The target was the anti-sigma F factor antagonist from Eubacteriales.

Target sequence: MQTYLDFQMKDDVLIVNIVGDLDHHQATQAREEIDRTIEAFKSKNLILDFSKVEFMDSSGIGVVMGRYNKVKEKGGEILIIGCSKYVKLILEMAGIFTIIRYCESLNEALEKFQAMEEQREVSGNDK

Starting nanobody, numbered sequentially along the chain: EVQLVESGGGLVQPGGSLRLSCTTSTSILLAGLMGWYRQAPGKQRELVASITLGGSTDYADSMKGRFTISRDNARNTVFLEMNNLTTEDTAVYYCNAVIQRGPNLYRSYWGQGTQVTVSS

Modelled complex:
Amino acid sequence: MQTYLDFQMKDDVLIVNIVGDLDHHQATQAREEIDRTIEAFKSKNLILDFSKVEFMDSSGIGVVMGRYNKVKEKGGEILIIGCSKYVKLILEMAGIFTIIRYCESLNEALEKFQAMEEQREVSGNDK
Amino acid sequence: EVQLVESGGGLVQPGGSLRLSCTTSTSILLAGLMGWYRQAPGKQRELVASITLGGSTDYADSMKGRFTISRDNARNTVFLEMNNLTTEDTAVYYCNAVIQRGPNLYRSYWGQGTQVTVSS
Repeated sequence: MQTYLDFQMKDDVLIVNIVGDLDHHQATQAREEIDRTIEAFKSKNLILDFSKVEFMDSSGIGVVMGRYNKVKEKGGEILIIGCSKYVKLILEMAGIFTIIRYCESLNEALEKFQAMEEQREVSGNDK
Repeated sequence: EVQLVESGGGLVQPGGSLRLSCTTSTSILLAGLMGWYRQAPGKQRELVASITLGGSTDYADSMKGRFTISRDNARNTVFLEMNNLTTEDTAVYYCNAVIQRGPNLYRSYWGQGTQVTVSS
């Protein structure tokens, strides 16, 4: 099955909807596409939407971890939404949810970004 | 449906030059990001160069100084000028575009590819 990416921008959040399988071949291509799109749109924050991922092997963990590292380098945050039971289990067993928050829906994720921004502003920028 | 058509590939001797073109079937002004990738036999697809609607470019390290990406919005075309080619540049070159499909909605599209062969 051909895998493709849909992107959506909301303020400074890039929302990536992965459609199809996320095997080794597709994961390598997706990493590059997502990274280039982050740079092109100058987004600091990222949502990975797995709601249309039908199959994922361990290569999908690399897509998540690589994007986590890239987003953190830019001082941003990453959230994951829409996982099937199977995909969620894979990511959980890989320890992903110890460092990346999972949300049930796009609206919930956007609300959490709003809350995170409010917490950051209250804490100030004493650097 | 959005179509990306690559052209300009072919056979060239080492040290030679080629200019690849990628034309979109929709307005290139809807493409916030376009780029060229390549895939050599037995290798994974890798970024060569990308360009934003605003003209900002990015190049893979191994291509710097030899390859130039540019876009011609009036012709809905993105170009890749390749100079000082070596046999290591032999690959199928693919055009990629992230094209606006609605308010704040974009989709990634790929062309069919064009073969570049560098051989004496």

All structures and binding outcomes described here were computed predictions rather than measurements.

The first trial combined L33I, T57E and L105K, and the prediction, in short, was better binding. In CDR1, L33 had rested against the target's helical residues R36, T37 and A40, and isoleucine retained R36 and A40. In CDR3, L105 had only grazed target F7, whereas lysine lay against Q8. Position 57 in CDR2 made no lasting contact before or after. No edit could be credited individually, and all three were carried into the current lead.

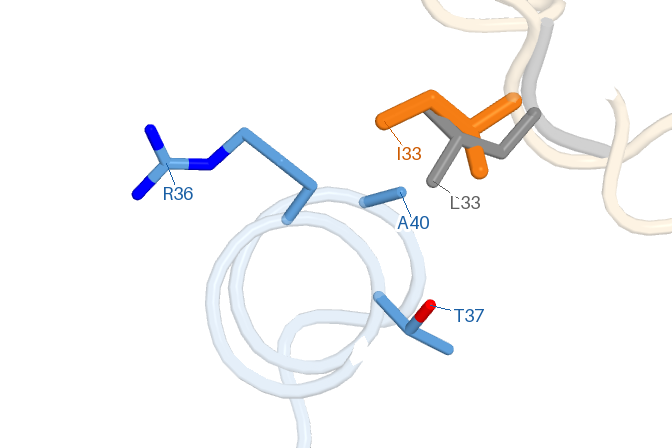
L33I beside target R36, T37 and A40, with the old side chain in gray, the new one in orange and target residues in blue. Each close-up shows one of several predicted models, with close polar atoms joined by dashes; a bond that most other predictions lack is treated as absent in the text.

With N104P in CDR3, the binder was expected to bind less well than the current lead. N104 had packed against M9 on a target strand and formed a backbone hydrogen bond with it, while proline touched Q8 instead. Proline has no amide hydrogen and restricts the backbone, so it probably suited this strand pairing poorly. The edit was discarded.

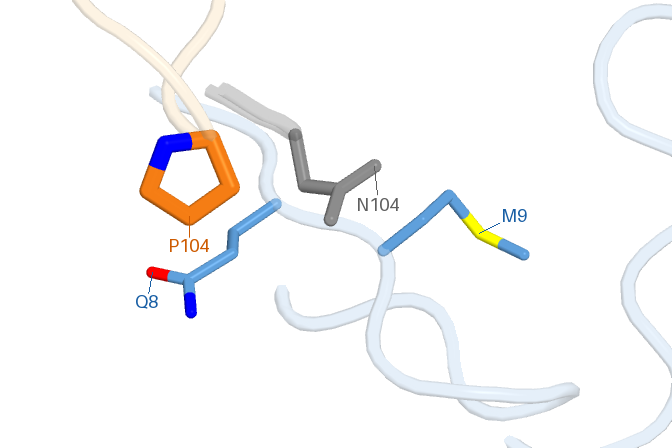
N104P with target Q8 and M9.

Under G32R in CDR1, the predicted interface became stronger. Glycine had scarcely reached target A40 and F41. Arginine packed against F41 and donated a hydrogen bond to the backbone of A40, suggesting that a long side chain with a polar tip suited this part of the helix. The edit joined the current lead.

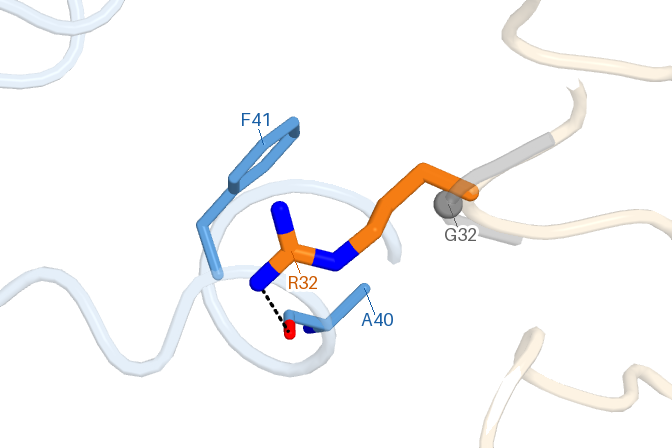
G32R with target A40 and F41.

A variant carrying I33V, R107N and S108G, modelled with the target, appeared to be a much weaker binder. The shorter V33 kept target A40 but lost R36. In CDR3, R107 had lain against target Y4 and formed a salt bridge with D6, whereas asparagine offered only a hydrogen bond to D6. G108 preserved the backbone bond to target L5 but gave up serine's packing there and its hydrogen bond to target E33. A new bond from binder N96 to that glutamate apparently could not offset the combined losses, and the variant was rejected.

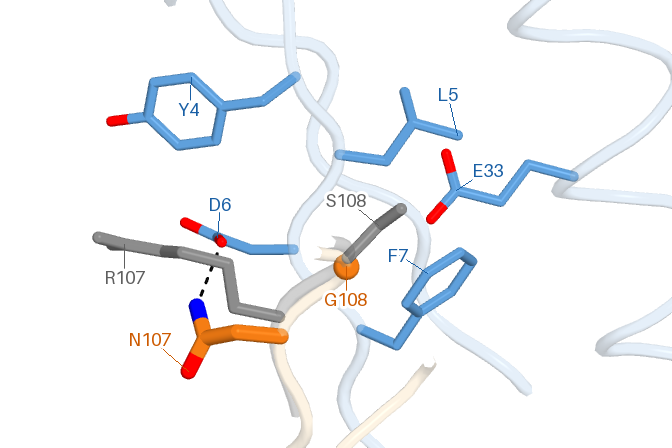
S108G and R107N with target Y4, L5, D6, F7 and E33.

With N96S in CDR3, interaction with the target was predicted to be disfavoured. Asparagine had only brushed target E33, and serine made no persistent contact, although binder S108 gained a hydrogen bond to the backbone of target L5. These small changes did not clearly explain the decline. N96 was retained.

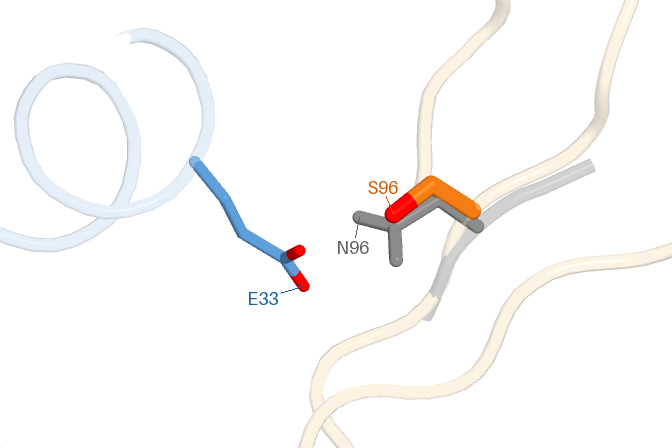
N96S with target E33.

The variant with R32I, I33E and N104W was computed to be a far weaker binder than the current lead. It could not be placed reliably on the target, so its contacts were unknown. The edits removed the arginine that bonded to target A40, put a charge where I33 had packed against R36 and A40, and introduced a bulky ring at the position paired with M9. Any of these might have contributed, and none was kept.

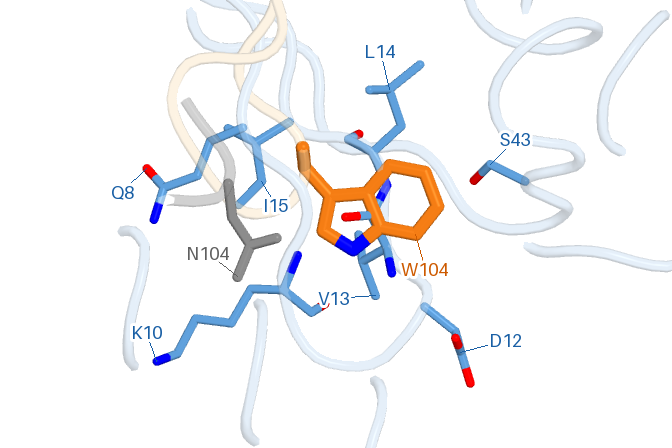
N104W laid onto the earlier design's pose, with target residues including Q8, K10, L14 and I15.

For D58G, Y106I and R107I together, the forecast was much worse binding. No dependable pose emerged. In the current lead, D58 in CDR2 formed a salt bridge with target R36, and R107 did so with target D6. Y106 in CDR3 bonded to the backbone of target F7 and packed against both F7 and F41. Losing these charges and the aromatic ring at once was plausibly too costly, although their shares could not be separated. The current lead stood.

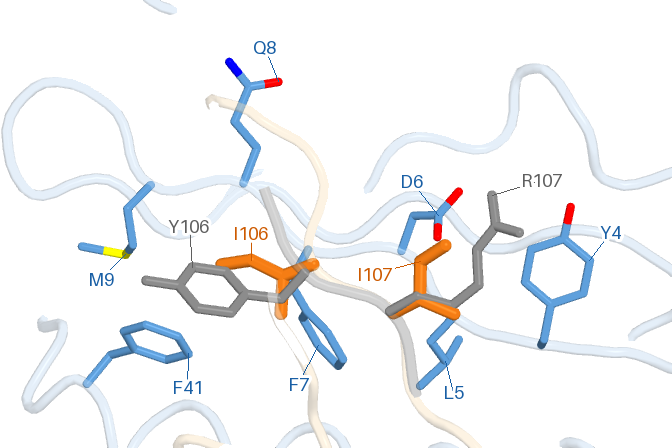
Y106I and R107I laid onto the earlier design's pose, with the target's Y4 to M9 and F41.

When L30I was made in CDR1, the binder was predicted to bind worse. Neither side chain consistently touched the target. Elsewhere, binder Y37 and N96 gained hydrogen bonds to target R36, while framework Q44 lost its bonds to target H24 and T28. This suggested a shift in how the binder sat, but local contacts offered no explanation. The variant was set aside.

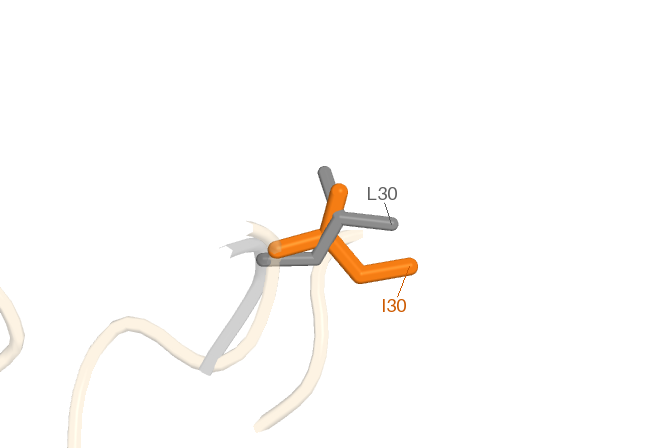
L30I, with no target residue near enough to be drawn.

Under T52L in CDR2, the modelled interface became neither appreciably stronger nor weaker. Leucine rested on target A40 as threonine had. Binder I33 gained packing against target T37 and F41, while Q44 lost target H24 and D58 lost its salt bridge to target R36. The gains and losses may have cancelled, and T52 stayed.

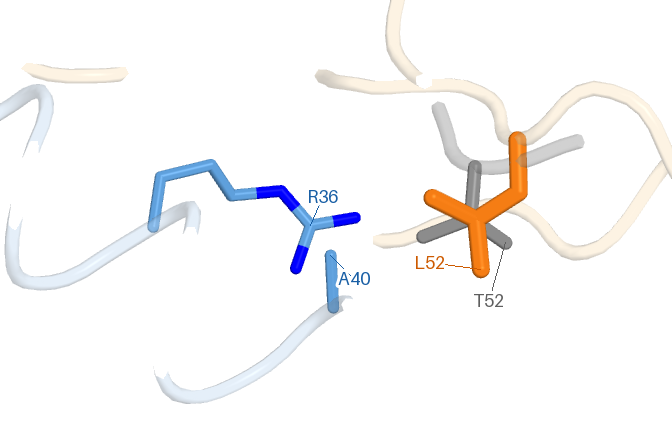
T52L with target R36 and A40.

Modelled in complex, a variant combining I33V, N104S and Y106R seemed a much weaker binder. Its position on the target was too uncertain to assign contacts. The edits shortened the side chains that had met target R36 and M9, and placed a positive charge where tyrosine had packed against F7 and F41. That aromatic patch may have accommodated arginine poorly, but the trial did not isolate the effect. All three edits were dropped.

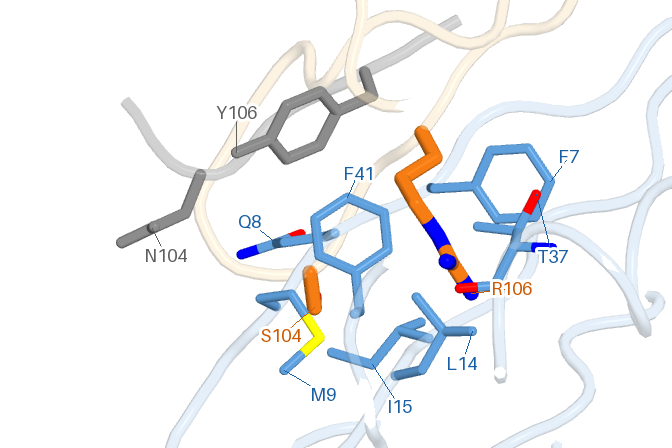
Y106R and N104S laid onto the earlier design's pose, with target residues including F7, M9 and F41.

With R32W, the predicted interaction was disfavoured. Tryptophan still packed against target F41 but lacked arginine's hydrogen bond to the backbone of A40. Binder I33 gained contact with target T37, and Q44 lost target H24. Since arginine had also outperformed glycine, its combination of reach, flexibility and polarity probably mattered more than bulk alone. R32 remained.

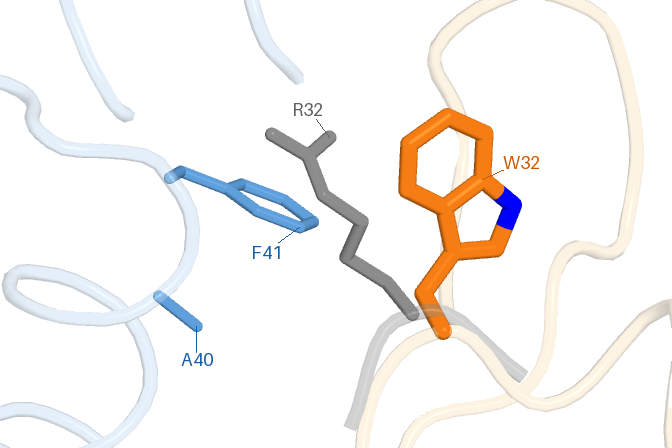
R32W with target A40 and F41.

The variant bearing L30G, G55L and N104G was a weaker predicted binder than the current lead. Position 30 and position 55, in CDR2, had no sustained target contact in either form. G104 kept the backbone bond to target M9 but no longer packed against it, and Q44 lost its packing on target H24. Reduced packing or added loop flexibility could have been responsible, with no single edit implicated. The variant was not pursued.

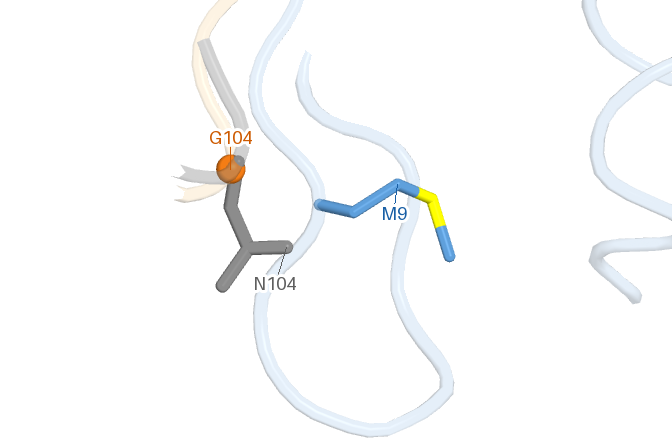
N104G with target M9.

The computed verdict on R107M was much worse binding. Arginine had covered target Y4 and formed a salt bridge with D6, and with methionine no credible pose was obtained. Methionine is also long and flexible but is uncharged, so this isolated edit pointed to the importance of the charged group. The poor results of the variants containing N107 and I107 agreed with that reading. R107 was kept.

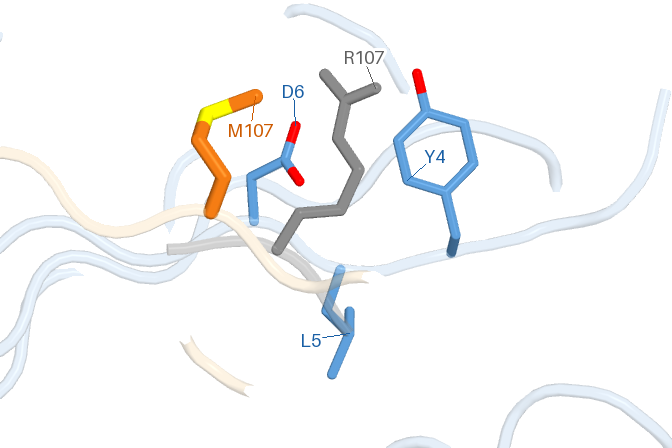
R107M with target Y4, D6 and the intervening L5.

With D58N, the binder was expected to bind about equally well. The salt bridge to target R36 gave way to only a marginal contact. This charge pair therefore seemed dispensable, unlike that between binder R107 and target D6. The current lead was unchanged.

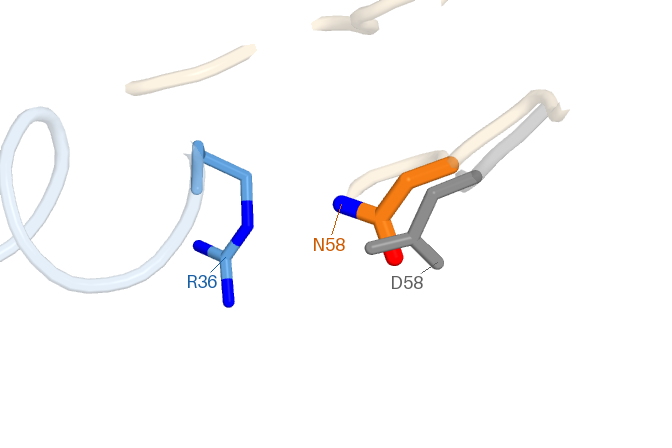
D58N with target R36.

Under I28S and L30I in CDR1, together with G102A in CDR3, the predicted interface became stronger. None of these positions held a steady target contact before or after, although binder I33 exchanged packing on target R36 for T37. The contacts did not account for the gain, which may have reflected loop conformation. Because L30I alone had fared worse, the benefit presumably depended on one or both of its companions. All three edits were adopted.

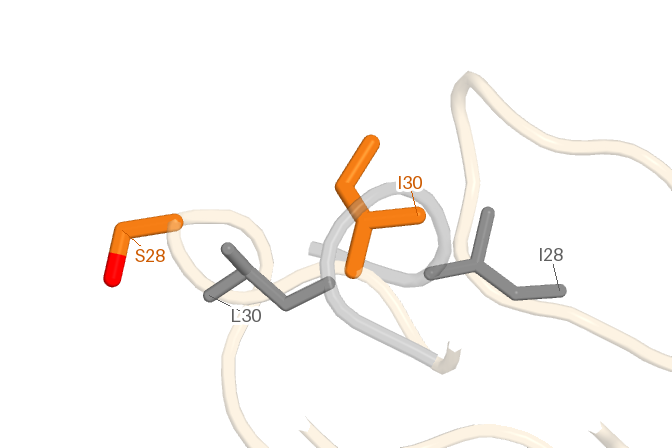
I28S and L30I, with the old binder laid onto the new pose and no target residue near enough to be drawn.

The best design overall thus carried I28S, L30I, G32R, L33I, T57E, G102A and L105K. It was predicted to bind far better than the starting nanobody, although confidence in its modelled interface was only moderate.

Final sequence: EVQLVESGGGLVQPGGSLRLSCTTSTSSLIARIMGWYRQAPGKQRELVASITLGGSEDYADSMKGRFTISRDNARNTVFLEMNNLTTEDTAVYYCNAVIQRAPNKYRSYWGQGTQVTVSS

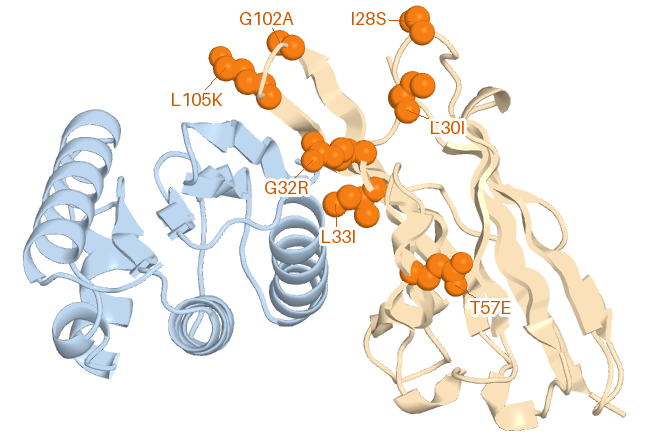
The whole final complex, with the target in pale blue, the binder in pale orange and side chains differing from the start as orange spheres.

The predictions favoured a binder that paired CDR3 with the target's strand while covering the neighbouring helical surface. Binder N104, Y106 and S108 formed backbone bonds with target M9, F7 and L5, respectively. Along this stretch, the clearest side-chain preference was for arginine at 107, facing target Y4 and D6. The models also supported an aromatic residue at 106 against target F7 and F41, and a small polar one at 108 for target E33, although both were changed only in combinations. Binder V98 and K105 added packing on target F7 and Q8.

On the helical surface, the predictions favoured a long, polar arginine at binder position 32 against target F41, although its bond to A40 was absent from the final model, and a hydrophobic residue at 33 near target T37 and A40. Framework residues, never edited, completed the interface: Q44 bonded to target H24 and T28, R45 to Q29 and W110 to E33, while Y37 and L47 packed against target E32. Binder positions 52 and 58 tolerated leucine and asparagine, respectively. The predictions argued against proline at 104, tryptophan at 32, serine at 96 and, above all, losing the positive charge at 107.